Designing an antibody Fv against ThiS

A loop glutamate, confronted by both positive and negative antibody side chains, is the most distinctive residue of this site on ThiS, a thiamine biosynthesis protein from Chloroflexota. All structures here are computed, and every effect on binding is a model's judgement of the interface, not a measurement.

Target: MEVIINGKATEIHQSMSIVDYLTSIGFDKKVSIAVAINGEIIPKGEYGETQLKTGDSMEVVRAIGGG

Starting Fv: VH: EVQLQQSGAEIVRSGASVKLSCAASGFTITRLIMHWVKQRPEQGLEWIGWISADDGVKAYAPKFQGKATMTADTSSNTAYLQLSRLTSEDTAVYFCNGRRRVSPNSILDYWGQGTTLTVSS VL: DVLMTQTPLSLPVSLGDQASISCRSSQSLYSGGTVITLEWYLQKPGQSPKLLIYKVSNRFSGVPDRFSGSGSGTDFTLKISRVEAEDLGVYYCFQRRILPSTFGGGTKLEIK

Numbering is sequential along each chain. Antibody residues carry VH or VL; all others belong to the target. The glutamate is E40, which lies near VH R99, VH R101 and VL E39. Each mutant is built from, and compared with, the best design so far, called the reference.

1. Q: What does VH M34I do in CDR-H1? A: Predicted affinity rises, and this mutant becomes the reference. Neither side chain steadily touches the target, but VH D55 gains a backbone hydrogen bond with G67. The stiffer, branched isoleucine may act indirectly by settling the loops.

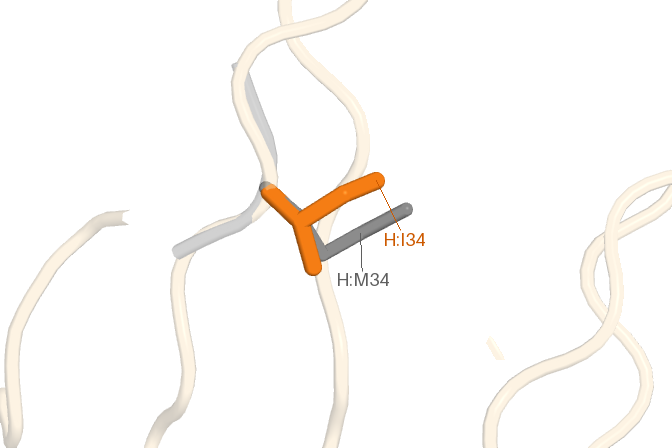
VH M34I, with no target residue close enough to draw; close-ups show old side chains gray, new ones orange and target residues blue. The close-ups each come from a single predicted structure, whose polar contacts are dashed; the text goes by what most predictions agree on, which may be fewer bonds.

2. Q: What follows from VH R101Y in CDR-H3 with VL T37I in CDR-L1? A: Predicted affinity falls sharply. The arginine lies against E40 and I42 in the reference, while the threonine touches N38 and hydrogen-bonds to its backbone. The mutant loses a charge and the threonine hydroxyl, and the model cannot place it reliably. Either mutation could be responsible.

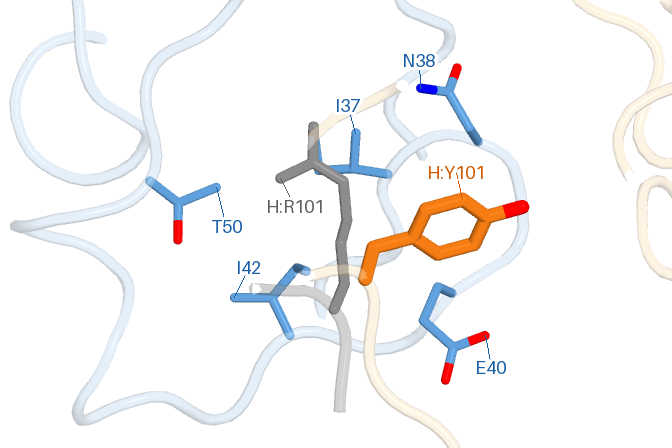
VH R101Y with target I37, N38, E40, I42 and T50.

3. Q: How do VH I107V in CDR-H3 and VL S31D in CDR-L1 fare? A: Predicted affinity holds steady, so neither is kept. Before and after, VH 107 only grazes E40 and VL 31 only grazes S57. Such marginal contacts plausibly leave room for a smaller side chain or an added charge.

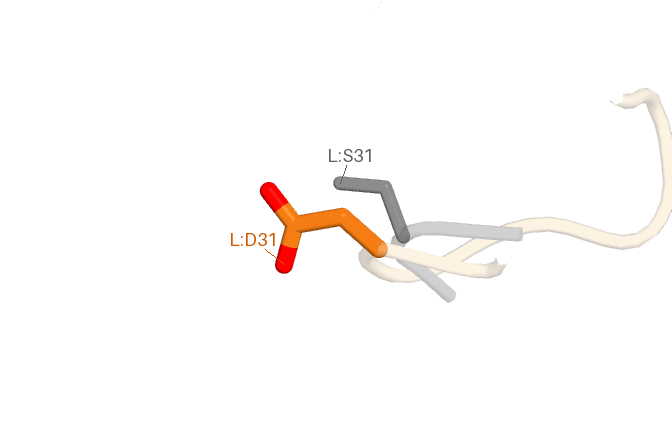
VL S31D, with no target residue close enough to draw.

4. Q: And VH D54V in CDR-H2 with VH R99S in CDR-H3? A: There is a large fall in predicted affinity. The aspartate rests against P43 and hydrogen-bonds to the backbone of K44 and G45, at the start of a helix, where a carboxylate is well suited. The arginine forms a salt bridge with E40. Valine and serine cannot reproduce these interactions, and no dependable pose emerges, though the two effects cannot be separated.

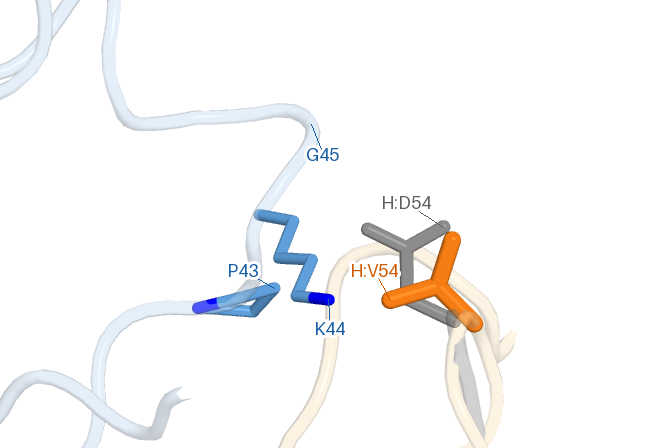
VH D54V with target P43, K44 and G45.

5. Q: What about VH D54R with VH R100Q in CDR-H3? A: Predicted affinity again falls steeply. Arginine cannot accept hydrogen bonds from the helix backbone as VH D54 does, and glutamine lacks the charge for the salt bridges of VH R100 with E46 and E49. The binding geometry becomes uncertain. Both mutants lacking VH D54 fare badly, but each carries a second mutation.

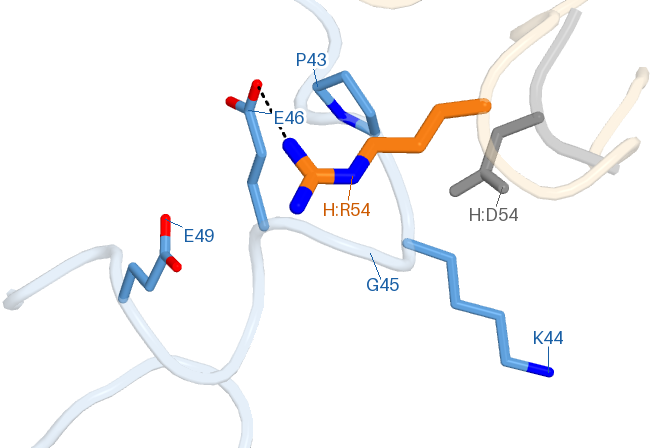
VH D54R with target P43, K44, G45, E46 and E49.

6. Q: What does VH R101Y do alone? A: Predicted affinity falls a long way, and the model finds no convincing complex. This mutation is therefore enough to account for mutant 2, leaving the effect of VL T37I unknown. A flexible, positive side chain probably fits along I42 and acidic E40 better than a rigid, neutral ring.

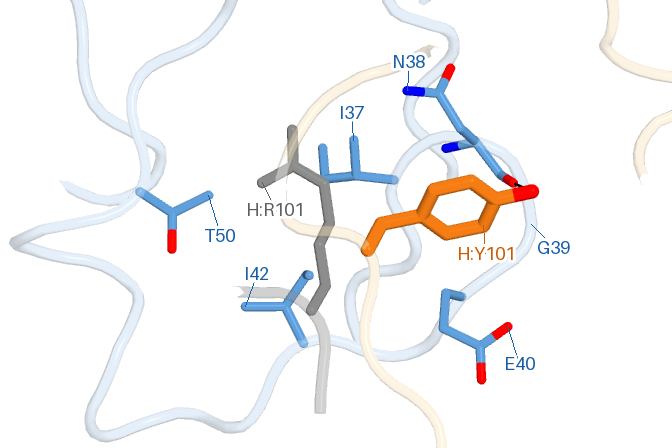
VH R101Y with target I37, N38, G39, E40, I42 and T50.

7. Q: What comes of VH V57I in CDR-H2 with VL E39W in CDR-L1? A: Predicted affinity falls heavily. The isoleucine keeps contact with A63 and adds G65, while tryptophan replaces the like-charge pairing with E40 by direct packing. VH R101 reaches I37 and VL R96 bonds to the G39 backbone, but VL R97 loses its hydrogen bond to S57. These mostly attractive changes do not explain the fall; the added bulk may strain the fit.

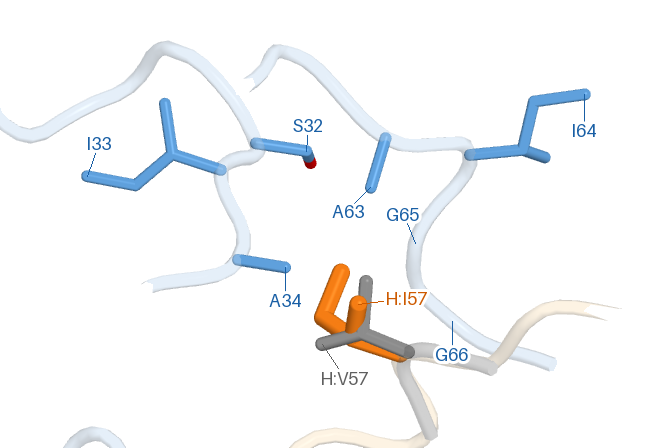
VH V57I with target I33, A34, A63, I64, G65 and G66.

8. Q: Where do VH K58A in CDR-H2 and VL R96K in CDR-L3 lead? A: Predicted affinity is essentially unchanged, and the reference stays. Alanine gives up a faint contact with I64, while the new lysine, still positive, preserves a salt bridge with E40. The G67 bond and the bridge from VH R100 to E49 disappear, suggesting that neither is essential.

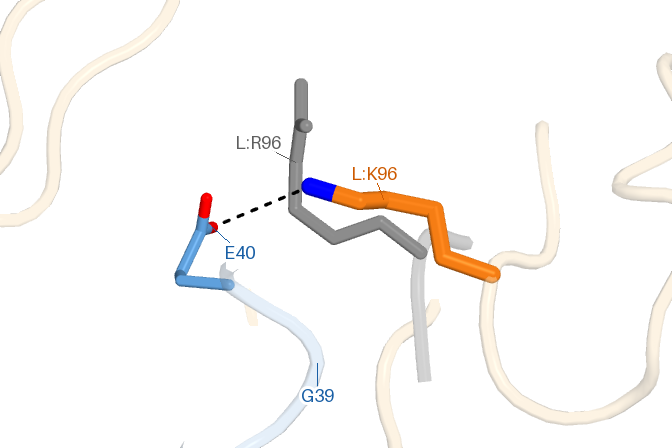
VL R96K with target G39 and E40.

9. Q: What of VH K58T with VL V35I in CDR-L1? A: Predicted affinity stays level, and the pair is set aside. Threonine brushes I64 as lysine does, and isoleucine sits against N38 like valine. VL S31 gains a hydrogen bond to S57 while VL T34 loses one to G55, so small gains and losses may cancel.

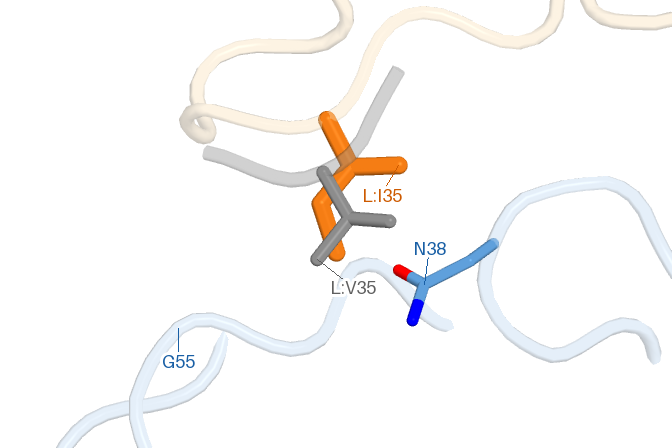
VL V35I with target N38 and G55.

10. Q: How does VH I107V fare with VL P100T in CDR-L3? A: Predicted affinity rises, and both mutations enter the reference. VH 107 still only skims E40, and VL 100 has no steady target contact either way. Elsewhere, VH K58 and framework VH Y60 close onto I64, and VH R101 onto I37, while the links to G67, E49 and G55 go. Replacing proline may let CDR-L3 relax and reseat the Fv. Mutant 3 hints that VH I107V does little, but VL P100T is never tested alone.

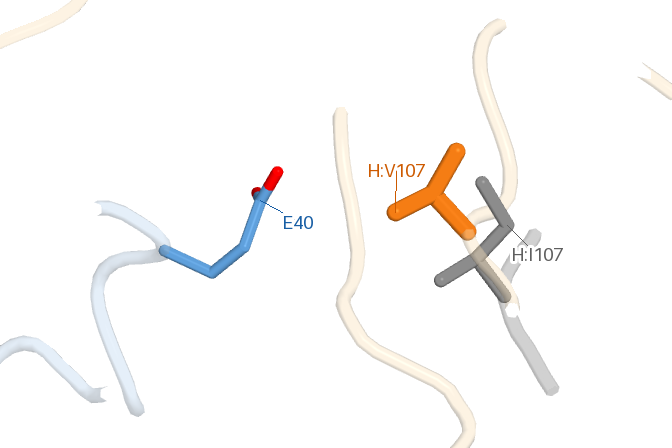
VH I107V with target E40.

11. Q: What happens with VL R96N? A: Predicted affinity hardly moves, so arginine stays. In the current reference it only brushes G39 and E40, and asparagine still brushes G39. Positive charge here appears dispensable, perhaps because VH R99 already pairs with E40.

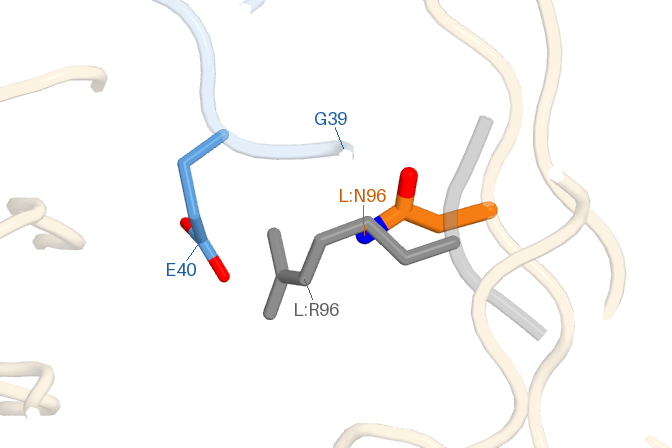
VL R96N with target G39 and E40.

12. Q: What do VL Y30F and VL G33P do in CDR-L1? A: They leave predicted affinity where it is and are not adopted. Neither aromatic ring steadily meets the target. Proline retains the glycine's hydrogen bond with G7, an interaction between backbones that needs no particular side chain.

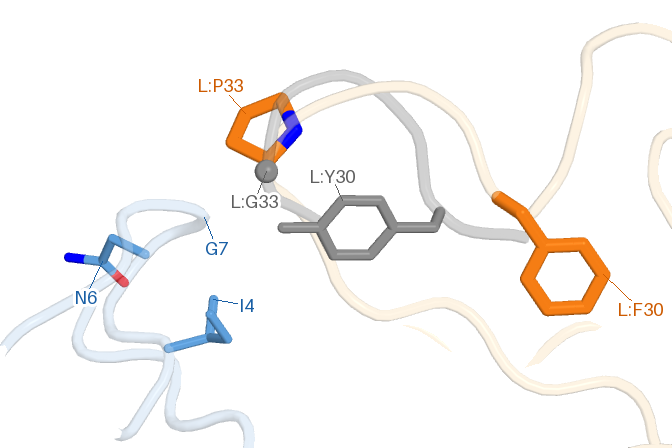
VL G33P and VL Y30F with target I4, N6 and G7.

13. Q: And VH V107I, a reversion, with VL V35I? A: Predicted affinity is much the same, and the reference stands. VH 107 presses more closely against E40, while VL 35 trades packing with N38 and E59 for a glancing contact with S57. The changes may offset each other, or both positions may simply be tolerant.

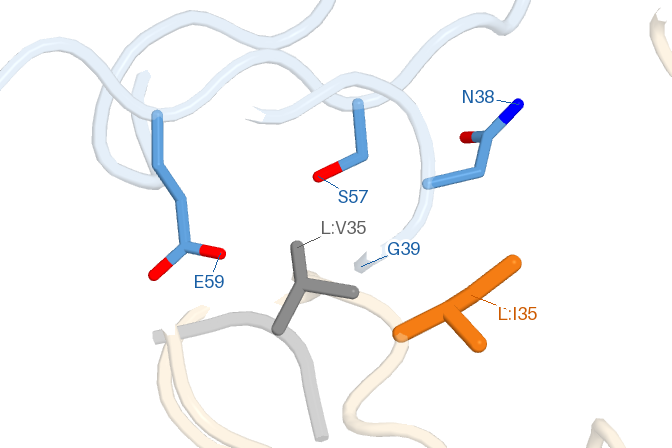
VL V35I with target N38, G39, S57 and E59.

14. Q: How does VH I33L in CDR-H1 compare? A: Predicted affinity is unmoved, so isoleucine remains. Leucine covers I41 and P43 just as isoleucine does. This nonpolar patch seems to accept either branching pattern in a hydrophobic side chain of this size.

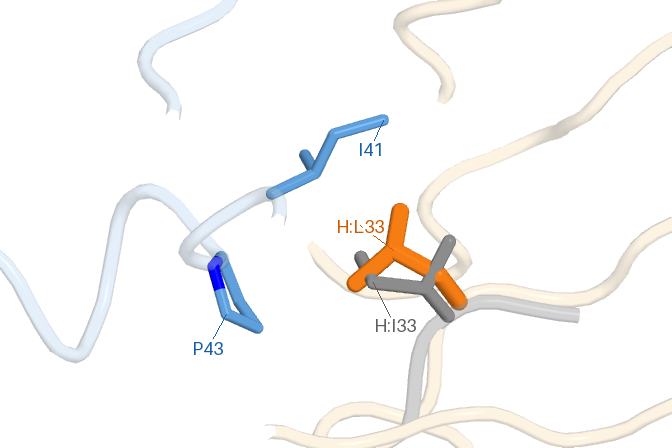
VH I33L with target I41 and P43.

15. Q: What is the effect of VL G33D? A: Predicted affinity neither rises nor falls appreciably, and glycine is retained. The backbone bond with G7 gives way to contact with I4, while VH D55 regains its bond with G67. With glycine, proline and aspartate all tolerated, this position looks permissive.

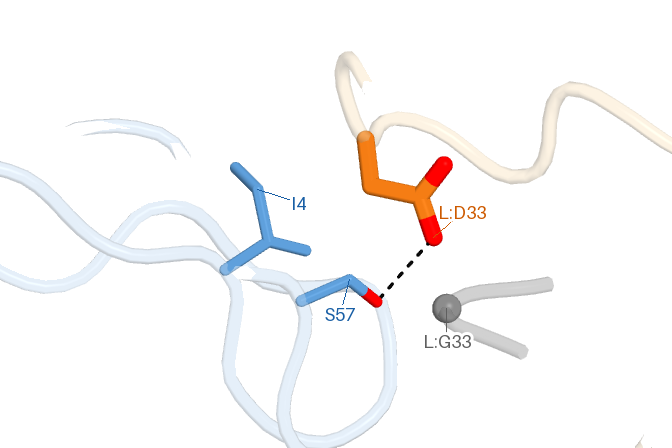
VL G33D with target I4 and S57, the old binder laid onto the new pose.

16. Q: What does VH V57A bring? A: Predicted affinity stays about even, and the mutation is not kept. Valine lightly touches I33, A34 and A63 through G66; alanine keeps only the latter stretch. VH Y60 leaves I64, while VL I98 gains a backbone hydrogen bond to E59. The valine's loose contacts probably contribute little.

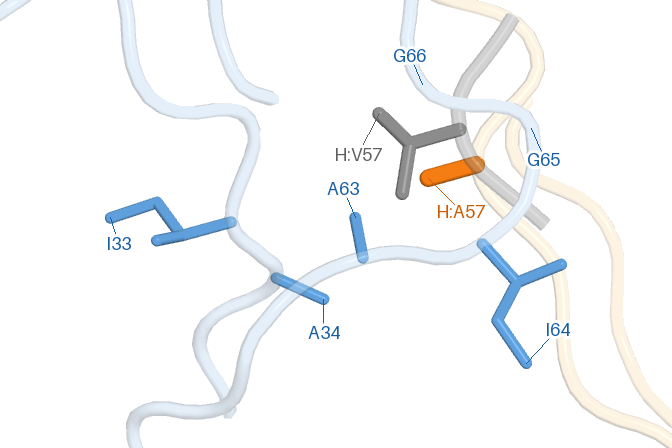
VH V57A with target I33, A34 and A63 through G66.

The best design is mutant 10, carrying VH M34I, VH I107V and VL P100T. Its modelled interface is confident, and its predicted affinity is far above the starting level.

Final Fv: VH: EVQLQQSGAEIVRSGASVKLSCAASGFTITRLIIHWVKQRPEQGLEWIGWISADDGVKAYAPKFQGKATMTADTSSNTAYLQLSRLTSEDTAVYFCNGRRRVSPNSVLDYWGQGTTLTVSS VL: DVLMTQTPLSLPVSLGDQASISCRSSQSLYSGGTVITLEWYLQKPGQSPKLLIYKVSNRFSGVPDRFSGSGSGTDFTLKISRVEAEDLGVYYCFQRRILTSTFGGGTKLEIK

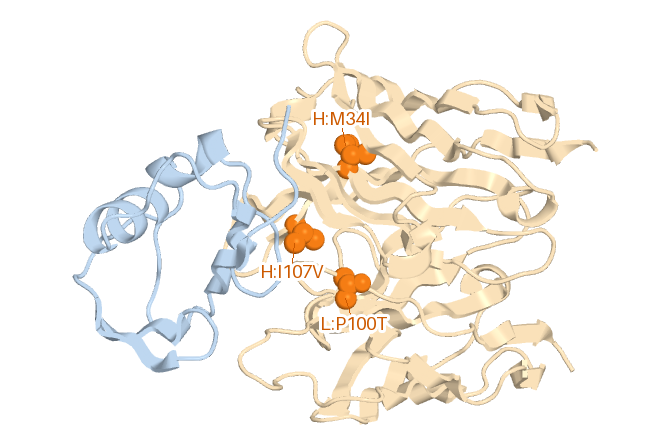
The final complex, with the target pale blue, the binder pale orange and side chains that differ from the start as orange spheres.

So what does this target want? The predictions favor positive side chains facing its acidic residues: VH R101 along I37, E40 and I42, VH R99 bridging to E40, and VH R31 and VH R100 bridging to E46. They also favor a small hydrogen-bond acceptor, VH D54, at the backbone of K44 and G45. Of these, only VH R101 is tested in isolation, and VH R31 is never varied.

Hydrophobic contacts complete the modelled interface. Isoleucine or leucine at VH 33 covers I41 and P43, while the unvaried VH W50, VL I98 and VL L99 cover the strand surface around A34 and V61. The predictions argue against tyrosine at VH 101, against replacing VH D54 together with VH R99 or VH R100, and against combining VH V57I with VL E39W. Peripheral substitutions mostly change little, and the favored improvements come from residues that scarcely touch the target, probably by adjusting how the loops sit.